Client: The target is a four-helix bundle copper-binding protein from Bacteroidota.

Target sequence: MKNEATEKAILACLSCMRACNWCASECIRMANADHVGCVEKCLDCAAICTMCAEFLSRDSSFGKPVMVLCAEICTACAEECEKHAHHHEHCRICAEACRACAEACRA

Starting antibody Fv, heavy chain (HC) and light chain (LC): VH: QVQLLESGGGLVQPGRSLRLSCAASGFNIGDSSMHWVRQPPGKGLEWVSGSQPYLLYPVYADSVKGRFTISRDSAKNSLHLQMNSLRVEDTALYYCAKQSSIYNDGGIFAHVLDIWGQGTMVTVSS VL: AIRMTQSPSSLSASVGDRVTITCRASQSIKSFLNWYQQKPGKAPNLLIYAASYLHSGVPSRFSGSGSGTDFTLTISSLQPEDFATYYCQQDKIVRYTFGGGTKVEIK

The two are predicted to dock like this:
């Protein structure tokens, strides 16, 4: 059985992956050049969160290094999404999920 | 009309457990972000826990993590707070609060805690 | 967690006075700040969201300003019903935090 901190980190990664894919998709449909950075960060974040959840679920010996990188990428994604978070729900929710995931990965 | 009604408070000894309930009316609690906020007598507000449907897990303040569990009961349309290993410093009026999403006329989006219950008092003392 | 520091903890003022309350965050919360009013024996009421936007039904004598770490709530002409305790609250990260409160009393 995984400890509570590891289980929370897995759930945070899954939540963040979902939010980042949704945010990237919405930003693409907006077709606004100001959101290109948000798309790029969200796609990177979704990818690392997926990998992190997989490694943690298997108790991989590389779980901790991946969590460190995941926290960094989630932080960068949150910073970018926060530029638009008072105008678009998908950006607000993505930023919240990324901040929570970064916190869970650093615990 | 949207309302929240807390119950389940009382006097308990340190180390014991208590379960708070918050009955919601006028909206579906399963679709809403919900929070517990407490206020010790004569002191300020302290956020305790939140359950947001867009996260896959609840969140807690460090002061209660590992001891408190937030949950919801869709059948009863209620929010709950299971409080274990209670301490004297948990003594407070416990509020249930609903988070709403707002788009204003200027196109500004925000999450706000705009609907609160009356609170239920929890006293932890020997 | 993001610490929120309010000042002053209390103040005395007369009806008609301009009152200013400050709130400082331990790290940048951009504009993810809300203000609440609480009267004795009552639940808090939302006044201002996103640092500067008035919630529906809030009188125009209330205003909020600031971004980053330093925020201000101003009451331009204090009314008898404004004697209450005021709280700031950050919602940048999902583990919300409130300031310690500012009690506004009649002189």
């Amino acid at each position: 059985m995984k400890n509570e901190a590891t289980e929370k980190a897995i759930l945070a990664c899954l939540s963040c992956m979902r939010a980042c894919n949704w945010c990237a998709s919405e930003c693409i449909r907006m077709a606004n050049a100001d959101h290109v950075g948000c798309v790029e960060k969200c796609l990177d974040c979704a990818a690392i969160c997926t990998m992190c959840a997989e490694f943690l679920s298997r108790d991989s010996s590389f779980g901790k290094p991946v969590m460190v990188l995941c926290a960094e990428i989630c932080t960068a994604c949150a910073e970018e999404c926060e530029k638009h978070a008072h105008h678009h729900e998908h950006c607000r929710i993505c930023a919240e999920a990324c901040r929570a995931c970064a916190e869970a990965c650093r615990a | 009309q949207v309302q929240l009604l807390e119950s389940g408070g009382g006097l308990v000894q340190p180390g014991r457990s208590l379960r708070l309930s918050c009955a919601a009316s006028g909206f579906n609690i399963g679709d809403s972000s919900m929070h517990w906020v407490r206020q010790p007598p004569g002191k300020g507000l302290e956020w305790v826990s939140g359950s947001q449907p867009y996260l896959l897990y609840p969140v807690y303040a460090d002061s209660v993590k590992g001891r408190f569990t937030i949950s919801r009961d869709s059948a009863k349309n209620s929010l709950h707070l299971q409080m274990n290993s209670l301490r004297v410093e948990d003594t407070a009026l416990y509020y249930c609060a609903k988070q709403s999403s707002i788009y204003n006329d200027g196109g500004i989006f925000a999450h706000v805690l705009d609907i609160w219950g009356q609170g239920t008092m929890v006293t932890v003392s020997s | 967690a993001i610490r929120m520091t309010q000042s002053p903890s209390s103040l005395s003022a007369s009806v008609g006075d301009r009152v200013t309350i400050t709130c400082r965050a331990s790290q940048s919360i951009k504009s993810f700040l809300n203000w609440y009013q609480q009267k004795p024996g009552k639940a808090p009421n939302l006044l201002i969201y996103a640092a500067s936007y008035l919630h529906s039904g809030v009188p125009s004598r209330f205003s909020g300003s600031g971004s980053g770490t330093d925020f201000t709530l101003t009451i331009s002409s204090l009314q008898p019903e404004d004697f209450a305790t005021y709280y700031c609250q950050q919602d940048k990260i999902v583990r919300y935090t409130f300031g310690g409160g500012t009690k506004v009393e009649i002189k």

Consultant: All the structures and binding outcomes here are computed predictions rather than measurements.

Client: Numbering sequentially along each chain, what does HC Y103I in CDR-H3 do?

Consultant: It performs about as well in silico as the starting design, which stays the template, our running best. The tyrosine hydrogen-bonds to the backbone of target E89, while isoleucine makes no lasting contact, so that bond seems dispensable.

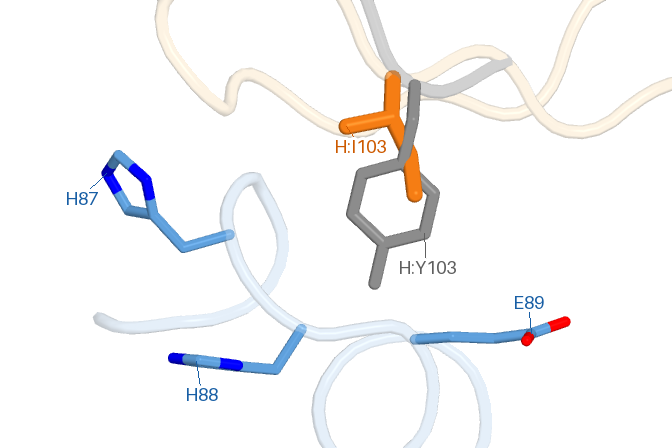
HC Y103I is shown with the old side chain gray, the new one orange, and target H87, H88 and E89 blue. Dashes in these pictures mark polar contacts in a single prediction; only those that persist from model to model count as bonds in the text.

Client: What about HC Y57G in CDR-H2?

Consultant: This mutant is a far poorer predicted binder. The tyrosine lies against target K8, L11 and A12, and with glycine the antibody cannot be placed reliably. Removing the side chain probably uncovers that helical patch and loosens the loop.

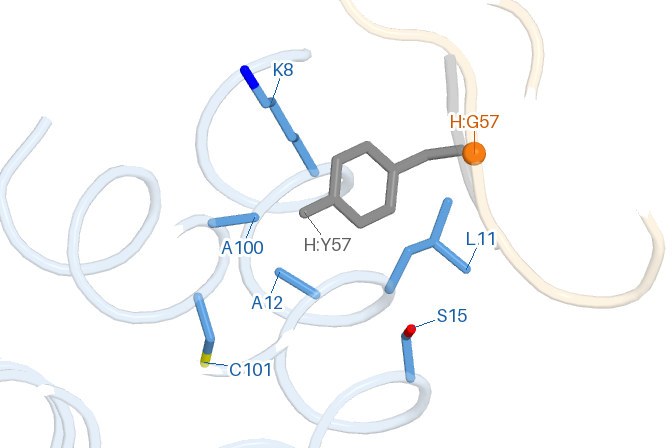
HC Y57G is overlaid on the template's pose near target K8, L11 and A12.

Client: And HC Y103P?

Consultant: It underperforms in silico. Proline loses the bond to target E89, and HC F109 comes away from target R92. Hydrogen bonds appear from the HC L55 backbone to target S15 and from HC S101 to target E89, but LC R95 nears the like-charged target K8. Since isoleucine drops the tyrosine's bond harmlessly, proline's backbone constraint is the likelier problem.

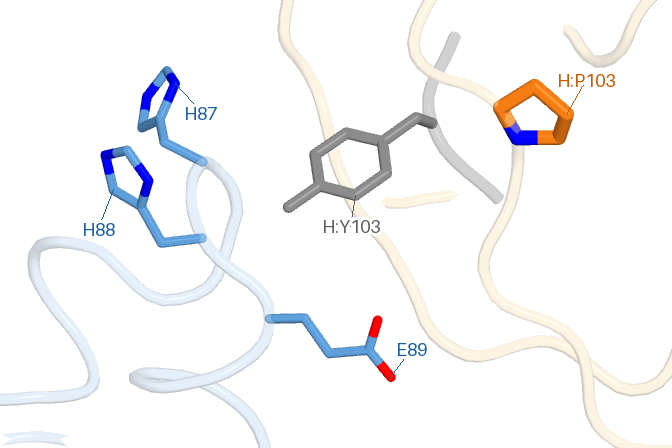
HC Y103P appears beside target H87, H88 and E89.

Client: How does LC F32V in CDR-L1 fare?

Consultant: It is expected to be a much weaker binder. The phenylalanine nestles against target E82, A85, H86 and R92, whereas the mutant has no dependable binding arrangement. Valine is hydrophobic too, but presumably too short to span that surface.

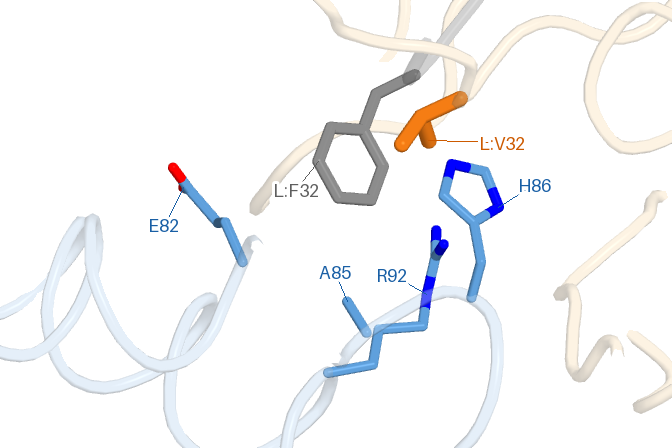
LC F32V is shown with target E82, A85, H86 and R92.

Client: What happens with LC K92D in CDR-L3?

Consultant: The swap underperforms badly in silico. The lysine sits near target R99, another positive charge, so aspartate might seem a natural partner, yet the mutant's placement becomes uncertain. The contacts don't explain this result.

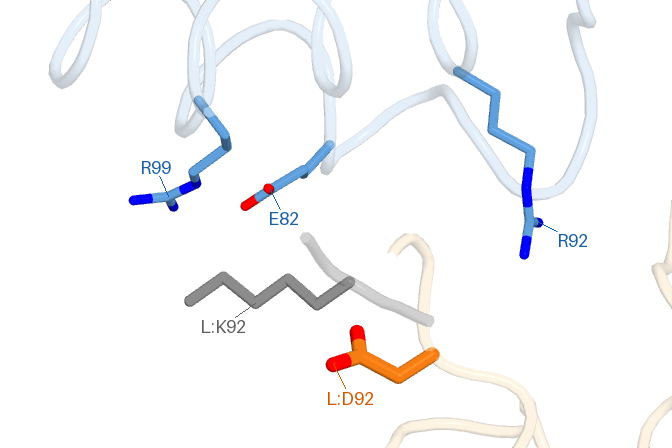
LC K92D is drawn with target E82, R92 and R99.

Client: And HC Y103K?

Consultant: This mutant outperforms the template in silico and takes its place. Lysine gives up the bond to target E89 and only brushes target H87. Its charge may suit the nearby acidic E89, an advantage isoleucine and proline lack, though no salt bridge appears.

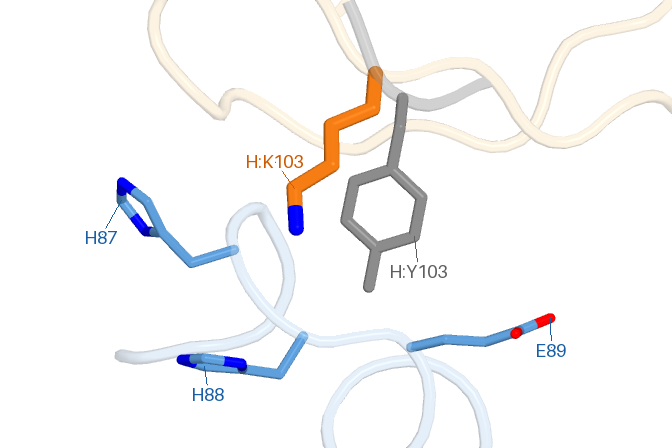
HC Y103K appears beside target H87, H88 and E89.

Client: What does LC F32D do?

Consultant: It makes a far poorer predicted binder. The ring's contacts with target E82, A85, H86 and R92 give way to an unresolved binding mode. Aspartate might repel E82, but valine's similar outcome points to loss of the broad aromatic face.

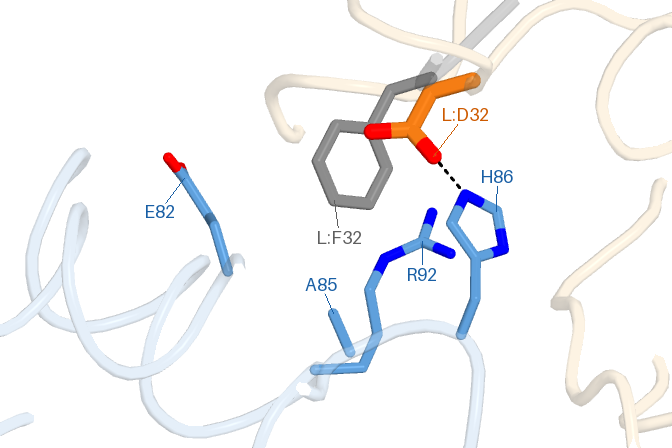
LC F32D is shown with target E82, A85, H86 and R92.

Client: How about LC A50L in CDR-L2?

Consultant: Much weaker binding is expected. Alanine fits against target H86, and with leucine no trustworthy complex emerges. There is probably too little room for the larger side chain.

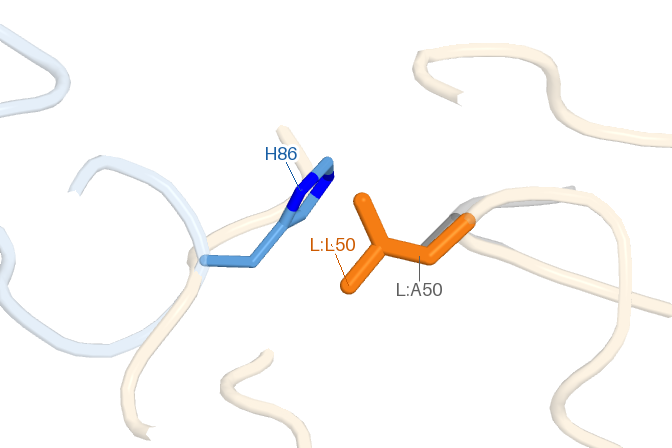
LC A50L is overlaid on the template's pose beside target H86.

Client: And HC Y54W in CDR-H2?

Consultant: It is a better predicted binder, so the swap joins HC Y103K in the template. Tyrosine rests on target I93 and E96 and hydrogen-bonds to E96. Tryptophan loses that bond but covers both residues and reaches target A97, which HC L55 releases. Meanwhile, LC Y96 gains a hydrogen bond to target E96. The larger ring plausibly covers this partly hydrophobic helix face better, while the acid still has a partner.

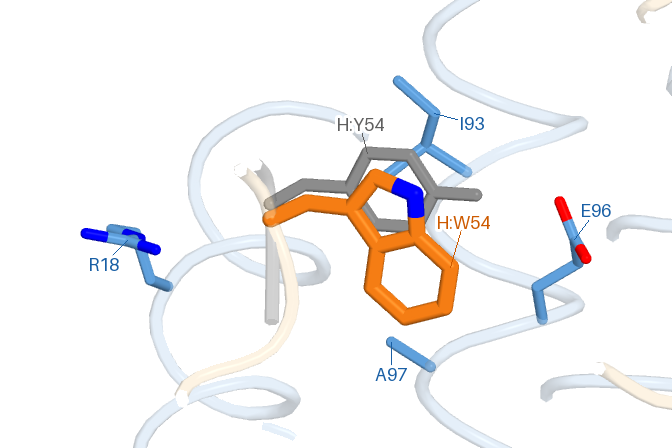
HC Y54W is drawn with target R18, I93, E96 and A97.

Client: What about its neighbor, HC L55P?

Consultant: In silico, it underperforms by a wide margin. Leucine only grazes target S15 and A100, yet proline leaves the antibody's position in doubt. With so little direct contact to lose, distortion of CDR-H2 is a reasonable guess.

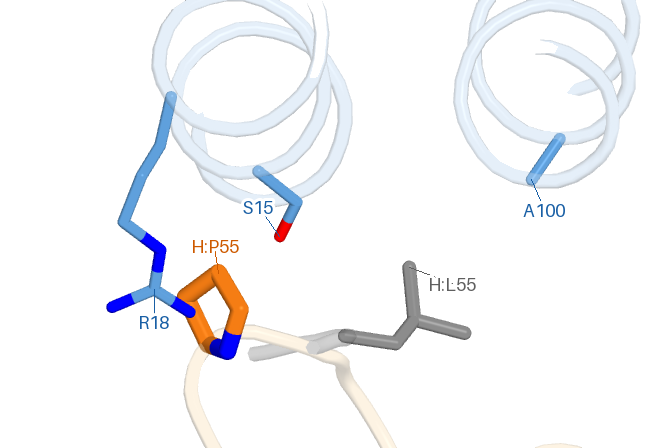
HC L55P is overlaid on the template's pose near target S15, R18 and A100.

Client: And HC L56V in the same loop?

Consultant: This one is expected to be a far weaker binder. Leucine meets target L11 and L14; valine keeps L11 and the backbone hydrogen bond to target S15 but loses L14. Around it, HC Y57 leaves target K8, and HC L55 replaces HC W54 on target A97. New hydrogen bonds, from the HC P53 backbone to target R18 and from HC W54 to target E96, evidently don't compensate. Leucine's longer hydrophobic reach seems to matter.

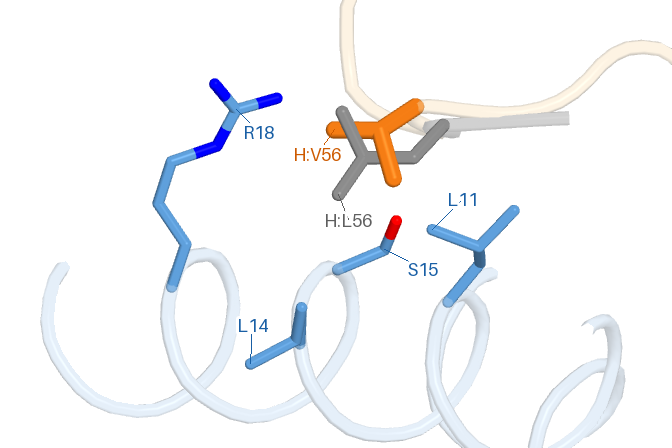
HC L56V is shown with target L11, L14, S15 and R18.

Client: How does LC S31T in CDR-L1 do?

Consultant: Predicted binding is about unchanged, and the template keeps serine. Threonine turns a glancing contact with target H86 into a hydrogen bond, which may merely replace one with water.

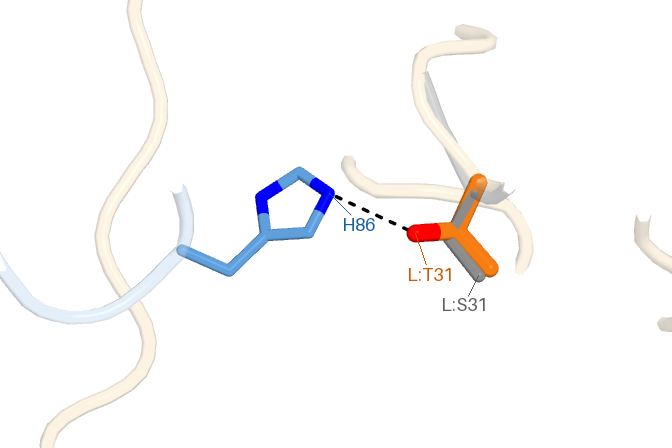
LC S31T appears beside target H86.

Client: What happens with HC Y57M?

Consultant: It roughly matches the template in silico and isn't carried forward. Methionine holds target L11 and A12 but loses K8. HC W54 and HC S101 gain hydrogen bonds to target E96 and E89 respectively, and target A97 passes from HC W54 to HC L55. Set beside glycine, this suggests that hydrophobic bulk matters here more than an aromatic ring.

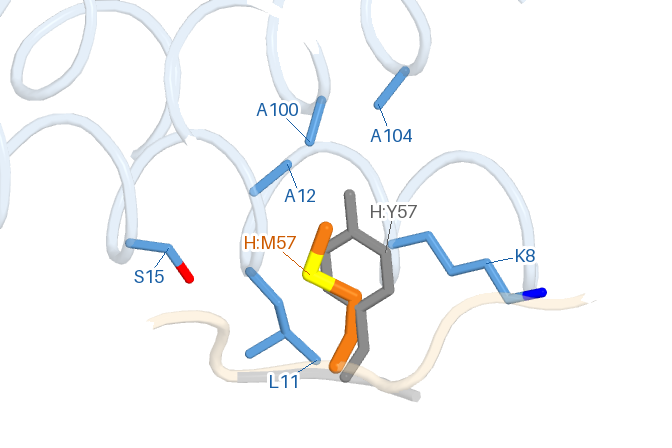
HC Y57M is drawn with target residues including K8, L11 and A12.

Client: And HC Q52H in CDR-H2?

Consultant: The mutant is expected to be a stronger binder and becomes the template. Neither glutamine nor histidine keeps any contact with the target. HC S101 gains a hydrogen bond to target E89, but that also appears with HC Y103P and HC Y57M without a net benefit. The effect may be indirect, perhaps through loop shape.

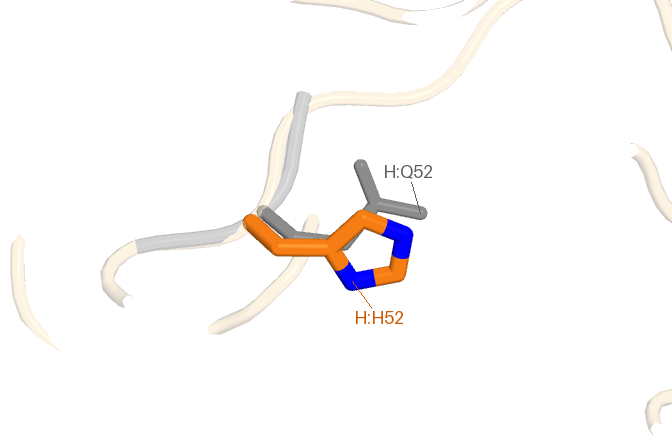
HC Q52H is shown with no target residue close enough to draw.

Client: What does HC G107D in CDR-H3 do?

Consultant: It comes out about level in silico, so glycine stays. Both residues only skim target H86 and H87, suggesting that aspartate finds room but no useful partner.

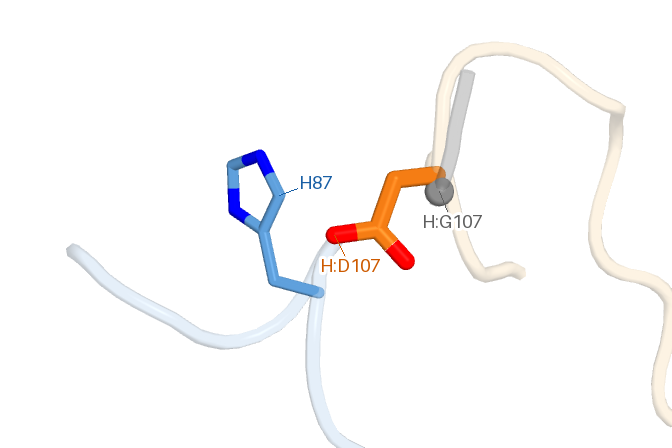
HC G107D appears beside target H87.

Client: Which design is best overall?

Consultant: The one carrying HC Q52H/Y54W/Y103K, a far better predicted binder than the start. Its interface is modelled with confidence, and there HC K103 hydrogen-bonds to the backbone of target H87.

Final sequence: VH: QVQLLESGGGLVQPGRSLRLSCAASGFNIGDSSMHWVRQPPGKGLEWVSGSHPWLLYPVYADSVKGRFTISRDSAKNSLHLQMNSLRVEDTALYYCAKQSSIKNDGGIFAHVLDIWGQGTMVTVSS VL: AIRMTQSPSSLSASVGDRVTITCRASQSIKSFLNWYQQKPGKAPNLLIYAASYLHSGVPSRFSGSGSGTDFTLTISSLQPEDFATYYCQQDKIVRYTFGGGTKVEIK

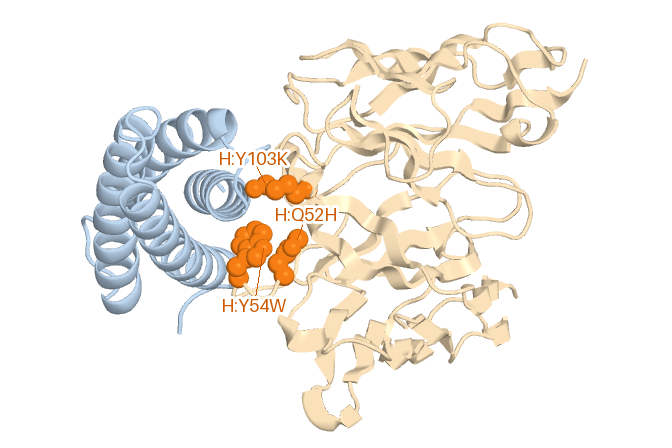
The final complex shows the target pale blue and the binder pale orange, with the HC Q52H/Y54W/Y103K side chains as orange spheres.

Client: So what does this target want from a binder?

Consultant: The predictions favor generous hydrophobic coverage of its helices by CDR-H2: tryptophan at HC 54 over target I93, E96 and A97, leucine at HC 56 reaching target L11 and L14, and tyrosine or methionine at HC 57 over target L11 and A12. Histidine is preferred to glutamine at HC 52, for unclear reasons.

Around target H86 and H87, they favor an aromatic ring at LC 32, a small side chain at LC 50 and lysine at HC 103. HC F109 also lies across this loop, while LC K30, D91 and R95 form salt bridges with target E79 and E82, R92, and E103 respectively, though no swap tests those binder positions.

They argue against shrinking LC F32 or HC L56, stripping HC 57 to glycine, putting leucine at LC 50, placing proline at HC 55 or 103, and reversing the charge of LC K92. An added hydrogen bond alone is no assurance of stronger predicted binding.